Side-chain edits in an antibody Fv directed at YhbY

The target is YhbY, a bacterial RNA-binding protein involved in ribosome assembly. Its sequence is: MLTPKQRKYLEKEAHEMTPTAFIGKNGLTATVVHAVVENIDKNELIKVKIQKDAPVDKREAAQKIAEASGAEIVRIIGGTIILFKPLKENSRFPLP

The starting binder is an antibody Fv: VH: EVKLEESGGGLVQPGGSMKLSCAASGFKYGPLIRDWVRQSPEKGLEWVAEIIPITPSSAIHYAESVKGRFTVSRDDSKSSVYLQMNSLRAEDTGIYYCSGGVLKYWGQGTLVTVSA VL: QVVLTQSPGIMSASPGEKVTITCSASSSVRSVYWFQQKPGTSPKLWIYSTSNLASGVPARFRGSGSGTSYSLTISRMEAEDAATYYCQQYSNDIYTFGGGTKLEIK

Structure prediction before any mutation:
Amino acid sequence: MLTPKQRKYLEKEAHEMTPTAFIGKNGLTATVVHAVVENIDKNELIKVKIQKDAPVDKREAAQKIAEASGAEIVRIIGGTIILFKPLKENSRFPLP
Amino acid sequence: EVKLEESGGGLVQPGGSMKLSCAASGFKYGPLIRDWVRQSPEKGLEWVAEIIPITPSSAIHYAESVKGRFTVSRDDSKSSVYLQMNSLRAEDTGIYYCSGGVLKYWGQGTLVTVSA
Amino acid sequence: QVVLTQSPGIMSASPGEKVTITCSASSSVRSVYWFQQKPGTSPKLWIYSTSNLASGVPARFRGSGSGTSYSLTISRMEAEDAATYYCQQYSNDIYTFGGGTKLEIK
Repeated sequence: MLTPKQRKYLEKEAHEMTPTAFIGKNGLTATVVHAVVENIDKNELIKVKIQKDAPVDKREAAQKIAEASGAEIVRIIGGTIILFKPLKENSRFPLP
Repeated sequence: EVKLEESGGGLVQPGGSMKLSCAASGFKYGPLIRDWVRQSPEKGLEWVAEIIPITPSSAIHYAESVKGRFTVSRDDSKSSVYLQMNSLRAEDTGIYYCSGGVLKYWGQGTLVTVSA
Repeated sequence: QVVLTQSPGIMSASPGEKVTITCSASSSVRSVYWFQQKPGTSPKLWIYSTSNLASGVPARFRGSGSGTSYSLTISRMEAEDAATYYCQQYSNDIYTFGGGTKLEIK
């Protein structure tokens, strides 16, 4: 579980990032979940954008993709979910 | 460490039924994505089914060769998924693996033999 | 559905040789995953998302490719690398695997 200091660090690192996965009008589909898993295993820290027309509860969707990908939720803000899953070795995001 | 353990395999006659279990332990979250993958000398590795806990309920997909005969279910309180196999055929013979985290973690496999 | 064809089906390599195993897709795929399997054991994730080594995989392994053409390369063969390697892709809610390449040590 992320400490407040670690969470603040990751939020700062994610600030300039562009979303790499999207939840659209078809909701949280298997394709979206697979994209999230692939992206976070590669990039460790990602943003997932929930489009306005997505028929999902954003907190529930965030919880489900975090569980399915083994990631931590850094923050949910507006329509954006920030997820973190560090590489075991040589992480690009050494936690304070 | 994440561990997956399959059980329930054995010998069954064509047309019979069998239920496989996959228990998960050593991970942080309960509903991990699970896949059933089978292996035979004739066909190699063959994906069977996947269960993903997504909105509003789980997304479950099956290989065409097993649709209508196999059913995946889950019991999150036991961190387990199940594969109910009905109307079994000789071509269903193989080692059945449970895999988690989109084929990242693998159990040891359980042998299913469908033979007269 | 996408068919993955691996080549060669079986090959041998001496210690220190460069090894290349190919995986050809019947239509373009986003990425390919590779699995290593030794007799009597389960498959192990070896390379994910085309080019990323799984934890504990030696640096002599490399994955590459795009579109319909992918490869796994071992820069210098070692005895412990003898195994069967499978490629795999995911599209349209299903997975498909290649037929495998059995790599033997001379």

The site is mostly helical. Target residues L28 to K42 present nonpolar A30, V33 and V37 alongside H34 and acidic E38 and D41, while K64 to S69 and a loop around K85 complete the surface. Binder residues carry the prefix VH or VL, target residues carry none, and numbering is sequential along each chain. All structures and binding outcomes are computational estimates, and none has been measured. Each design is made from, and compared with, the best one so far, called the template.

The first design combines VH V102M and VL S31H, and is predicted to enhance binding. In CDR-H3, methionine lies against H34 and V37, as valine does. In CDR-L1, histidine trades the serine's hydrogen bond to E38 for packing. E38 also gains a salt bridge from VL R30 and a hydrogen bond from VL Y33, which may outweigh the hydrogen bonds lost by VL S49 and VL Y95. Neither edit is isolated, and both enter the template.

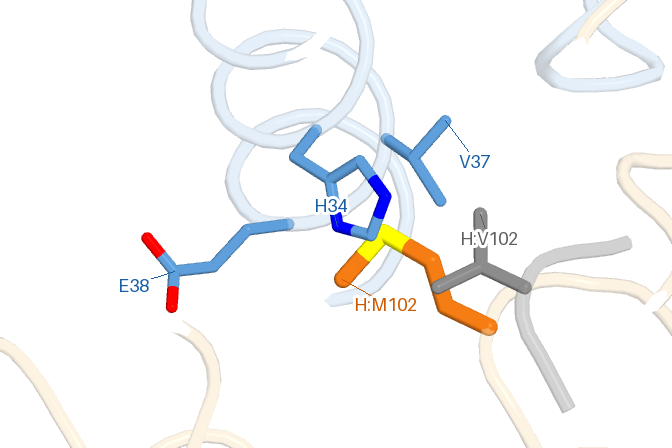
VH V102M beside H34, V37 and E38, with the old side chain gray, the new one orange and target residues blue. The close-ups each come from a single predicted structure, whose polar contacts are dashed; the text counts only contacts that most of the models share.

Benchmarked against the template, the design with VH I54M and VL H31R ranks far lower for predicted binding. It replaces the branched CDR-H2 side chain resting on L28, T29 and V33, along with the histidine at E38. No reliable pose emerges, so contacts cannot assign the loss to either edit.

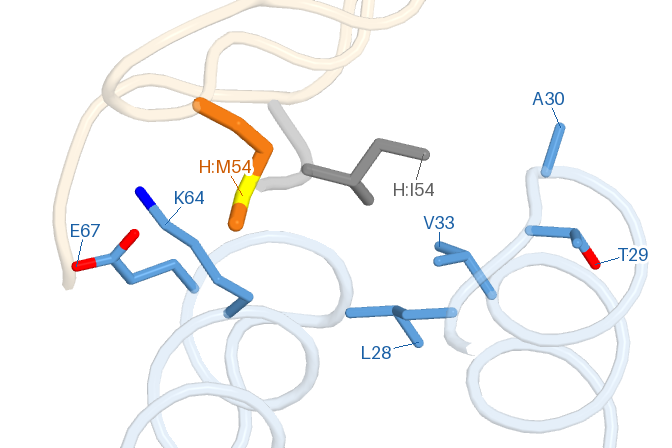
VH I54M overlaid on the template's pose, near L28, T29 and V33.

For this binder, VH L32A with VL H31R is computed to help binding. VH L32 only skims E67 to G70, whereas the smaller alanine settles against E67, although VH P31 and VH P53 give up packing nearby. VL R31 keeps the packing on E38 and adds a salt bridge, a plausible advantage at an acidic residue. Both edits are kept. Arginine is evidently tolerated here, which casts suspicion on VH I54M in the preceding design.

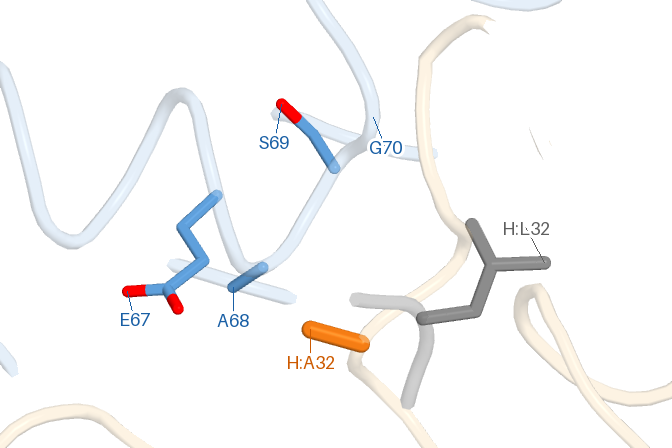
VH L32A beside E67, A68, S69 and G70.

With VL D93N, modeled association is disfavored relative to the template. Both side chains only graze A30 and T31 from CDR-L3, and VL Y33 gains a hydrogen bond to E38. The contacts do not explain the cost of removing this negative charge.

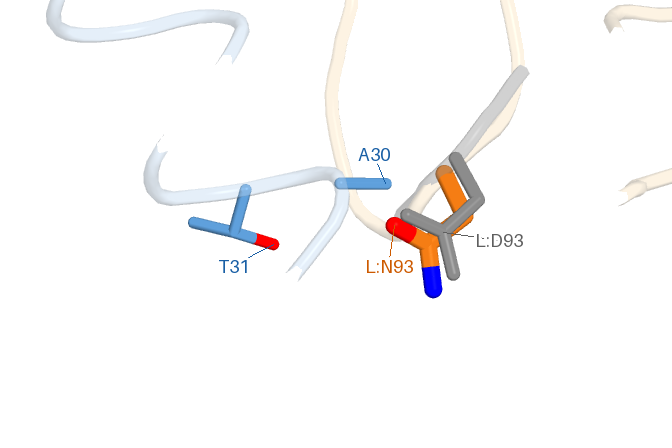
VL D93N beside A30 and T31.

Together, VH P53V, VH I54L and VL Y90V are expected to weaken binding greatly. In the template, these positions respectively brush K64, cover L28, T29 and V33, and lean on H34. The pose shifts, none of the replacements holds a stable contact, and VH I33 and VH I52 leave V33. Keeping the side chains nonpolar is apparently not enough when their shapes change.

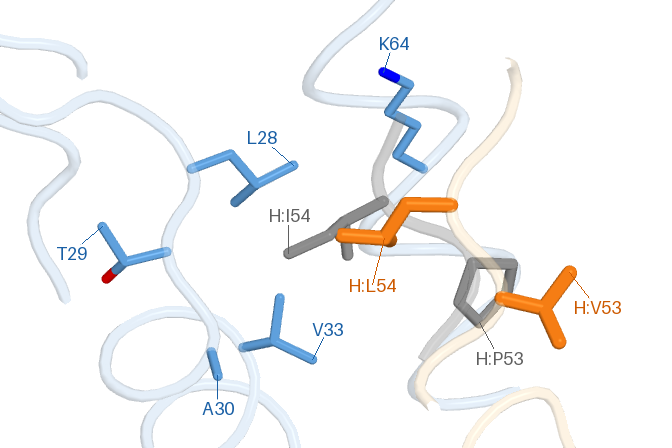
VH I54L and VH P53V near L28, T29, V33 and K64.

The VH Y29K design's predicted affinity increases. The CDR-H1 tyrosine rests on E72 and P86, while lysine instead forms a salt bridge with E67. Pairing with this acid seems more valuable than the aromatic packing it replaces, and the edit joins the template.

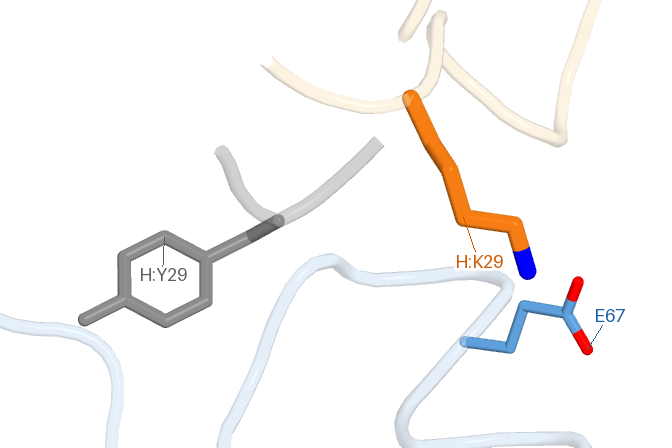
VH Y29K beside E67, with the previous binder overlaid on the new pose.

Modeled next are VH I54P, VL R30Q and VL S55D, which appear to impair binding severely. They remove the isoleucine at L28, T29 and V33, neutralize a salt-bridge partner of E38, and put an acid near E89. Each could be costly, but no dependable pose is available to distinguish them.

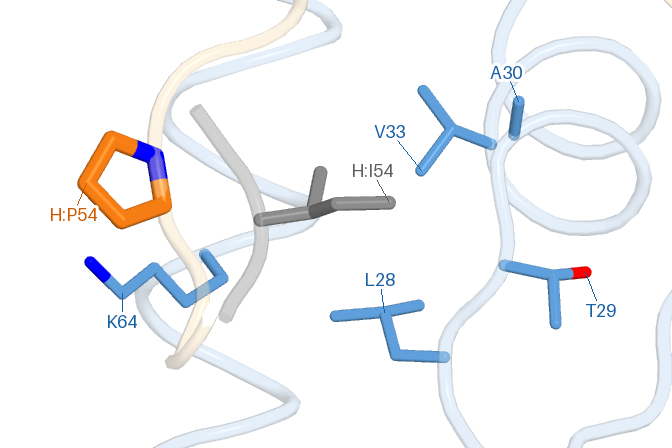
VH I54P overlaid on the template's pose, near L28, T29 and V33.

Against the template, the design with VH I33F, VH M102G and VL Y95T ranks far lower for predicted binding. Before editing, VH I33 contacts A68, VH M102 spans H34, V37 and E38, and VL Y95 meets H34. The new pose is uncertain, but glycine and threonine probably cover much less of the helix around H34.

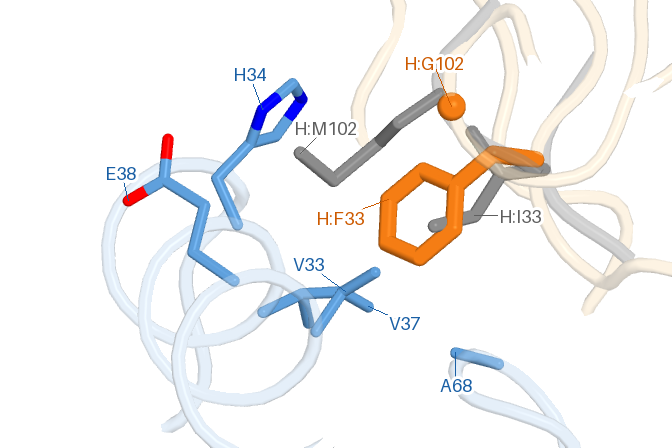
VH I33F and VH M102G overlaid on the template's pose, near H34, V37, E38 and A68.

VH T55S with VL D93N is predicted to hinder binding markedly. VH T55 has only marginal contact with L28 and K64, while VL D93 hydrogen-bonds to T31 in the current template. The design cannot be placed reliably. The loss agrees with that for VL D93N alone, though the missing threonine methyl may also contribute.

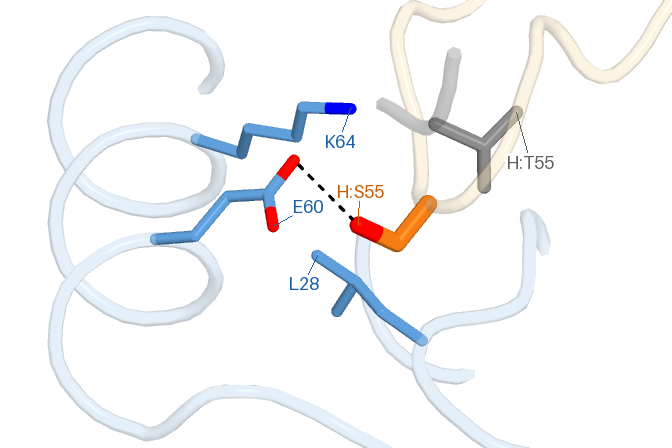
VH T55S near L28, E60 and K64.

For the binder carrying VL Y90H, computed association is less favorable than the template's. Tyrosine lies against H34, which the smaller histidine scarcely reaches, and VH M102 loses its packing on E38. In this setting, histidine seems to surrender contact without replacing it.

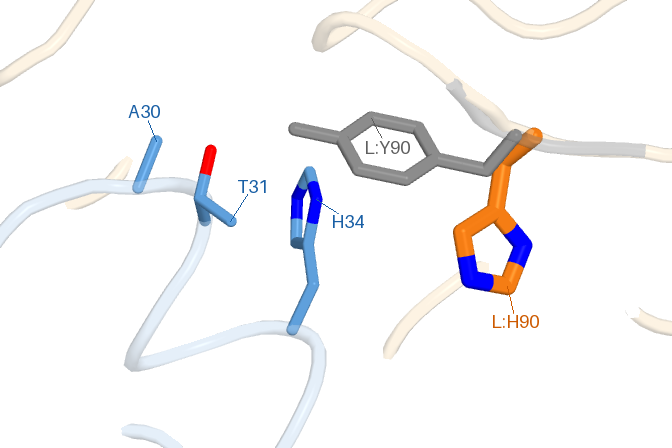
VL Y90H near A30, T31 and H34.

VH I33W, VH I52R and VL D93M are jointly expected to weaken binding sharply. The template uses these positions to contact A68, cover A30 and V33, and hydrogen-bond to T31. Added bulk, a charge on nonpolar surface and a lost polar partner are all possible causes, with no trustworthy pose to decide among them.

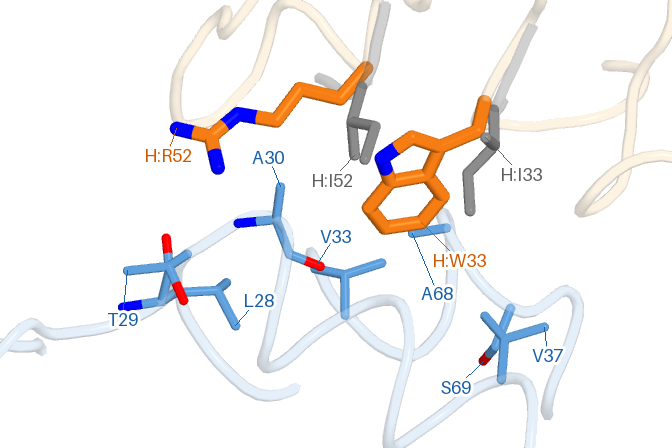
VH I33W and VH I52R overlaid on the template's pose, near A30, V33 and A68.

With VH P53R, VH G101R and VL Y90H, predicted affinity rises. VH R53 forms a salt bridge with E67, where proline merely brushes K64. VH R101 replaces a glycine without stable contacts, lying along V37, pairing with D41 and hydrogen-bonding to the S69 backbone. It also presses against the like-charged K85, although a similar approach by VH K104 disappears. VL H90 exchanges the tyrosine's contact with H34 for packing and a hydrogen bond at E38, which it lacks when introduced alone. That contrast suggests the arginines either supply the gain or change the histidine's setting. All three edits are carried forward.

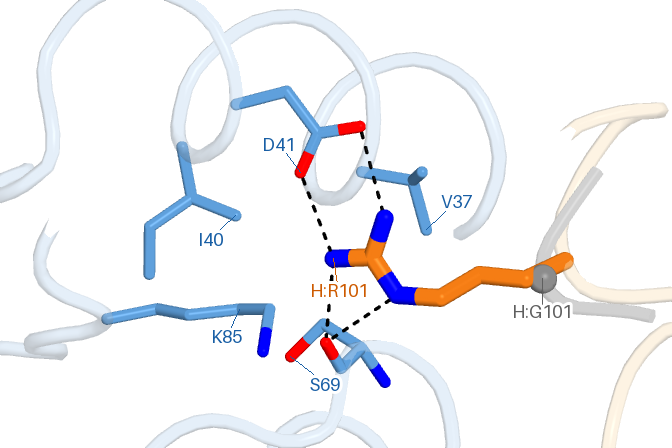
VH G101R among V37, I40, D41, S69 and K85.

The next model carries VL R30F and VL D93L, and its predicted binding is heavily impaired. Nonpolar side chains cannot reproduce the VL R30 salt bridge to E38 or the hydrogen bonds that VL D93 now makes to T31 and H34. This is a likely explanation, although the pose is unresolved.

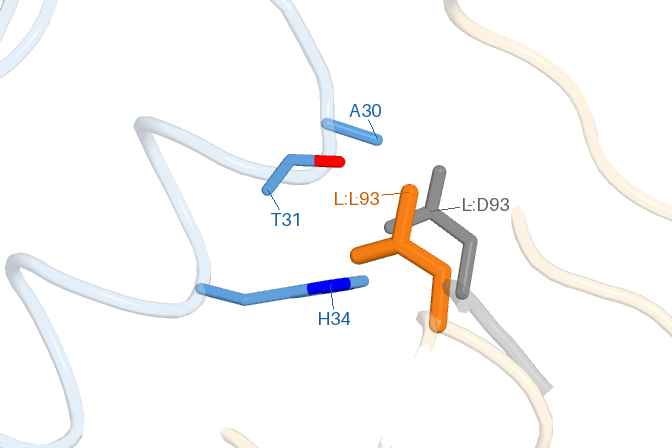
VL D93L overlaid on the template's pose, near A30, T31 and H34.

Compared with the template, VH I54G ranks far lower for computed binding. Glycine makes a backbone hydrogen bond to K64 but gives up packing on L28 and T29. VH I52 also loses packing on V33 and H34, as does VH E50 on H34. This single edit suggests that the isoleucine both covers its own patch and helps seat the rest of CDR-H2.

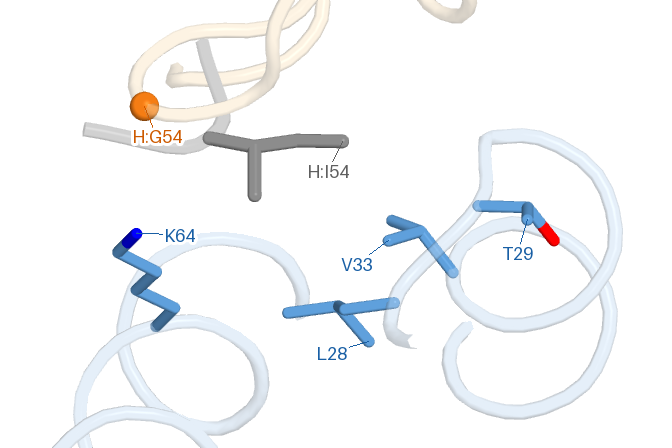
VH I54G near L28, T29, V33 and K64.

VH I33T with VL D93E is predicted to be roughly binding-neutral. Threonine retains little of the isoleucine's contact with V33. Glutamate loses H34 but keeps the negative charge and the T31 hydrogen bond, and adds packing on A30, which may offset the losses. The template is unchanged.

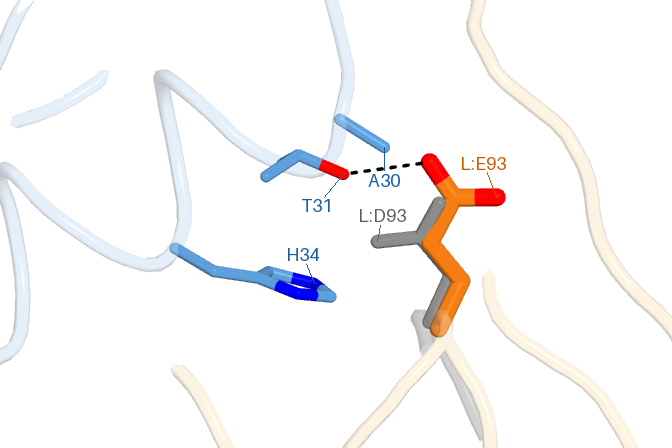
VL D93E beside A30, T31 and H34.

VH I33F, VL Y48P and VL S55A are expected to leave binding much weaker. Phenylalanine extends the contact at V33 to H34 and V37, but VH I52 and VH E50 lose packing there, possibly through crowding. Proline removes the framework tyrosine's contact with D41, and alanine loses a faint contact with E89. The separate costs are unknown.

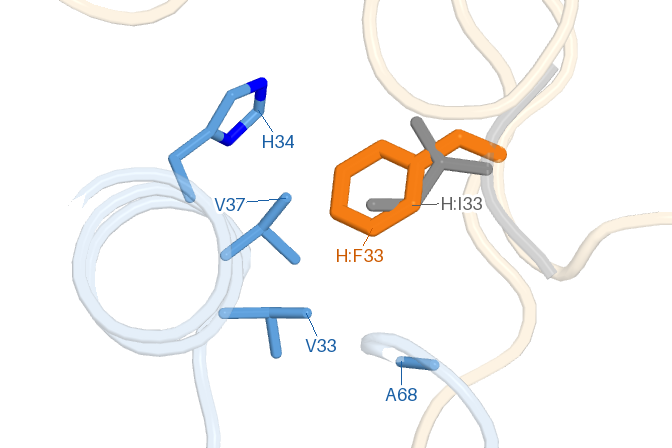
VH I33F near V33, H34, V37 and A68.

With VH I52P and VH I54W, modeled affinity falls steeply. The two isoleucines cover L28, T29, A30, V33 and H34 in the template. Proline may distort their loop and tryptophan may be too large, but no credible pose confirms either idea.

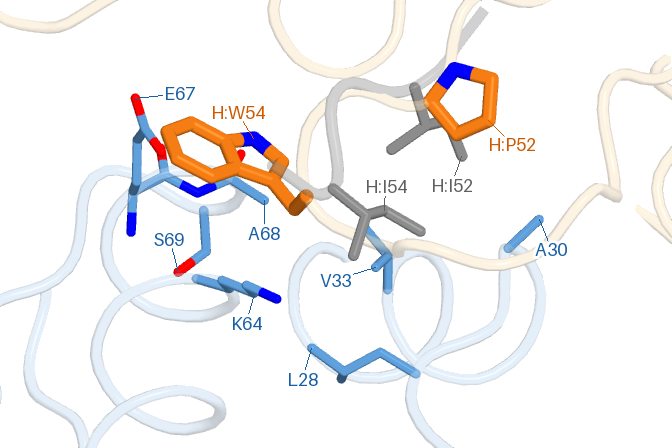
VH I54W and VH I52P overlaid on the template's pose, near L28, A30 and V33.

The best design overall carries VH Y29K, VH L32A, VH P53R, VH G101R, VH V102M, VL S31R and VL Y90H. Its interface is confidently modeled, and its predicted binding is far better than that of the starting Fv. Its sequence is: VH: EVKLEESGGGLVQPGGSMKLSCAASGFKKGPAIRDWVRQSPEKGLEWVAEIIRITPSSAIHYAESVKGRFTVSRDDSKSSVYLQMNSLRAEDTGIYYCSGRMLKYWGQGTLVTVSA VL: QVVLTQSPGIMSASPGEKVTITCSASSSVRRVYWFQQKPGTSPKLWIYSTSNLASGVPARFRGSGSGTSYSLTISRMEAEDAATYYCQQHSNDIYTFGGGTKLEIK

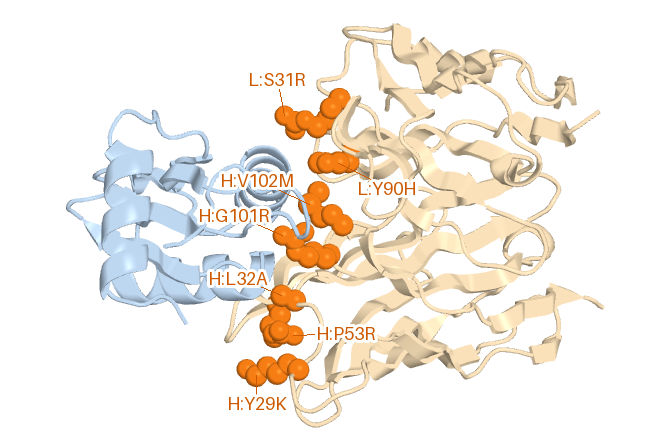
The final complex, with the target pale blue, the binder pale orange and side chains that differ from the start as orange spheres.

The predictions favor nonpolar packing from L28 to V37, combined with positive side chains facing the target's acids. VH I52 and VH I54 cover the patch around L28, A30 and V33, and VH M102 covers H34 and V37. VL R30 and VL R31 pair with E38, VH R101 with D41, and VH R53 with E67. Lysine at VH 29 is also favored when introduced, though its bridge to E67 is not among the final contacts. Near T31 and H34, the predictions favor an acid at VL 93, with VH E50 providing another hydrogen bond to H34.

The predictions argue against replacing VH I54 or removing the charge at VL 93, since every design doing either fares worse, and against VL Y90H without its accompanying arginines. On the weaker evidence of combined edits, they also disfavor large aromatics at VH 33 and the loss of VH I52, VH M102, VL R30 or VL Y48.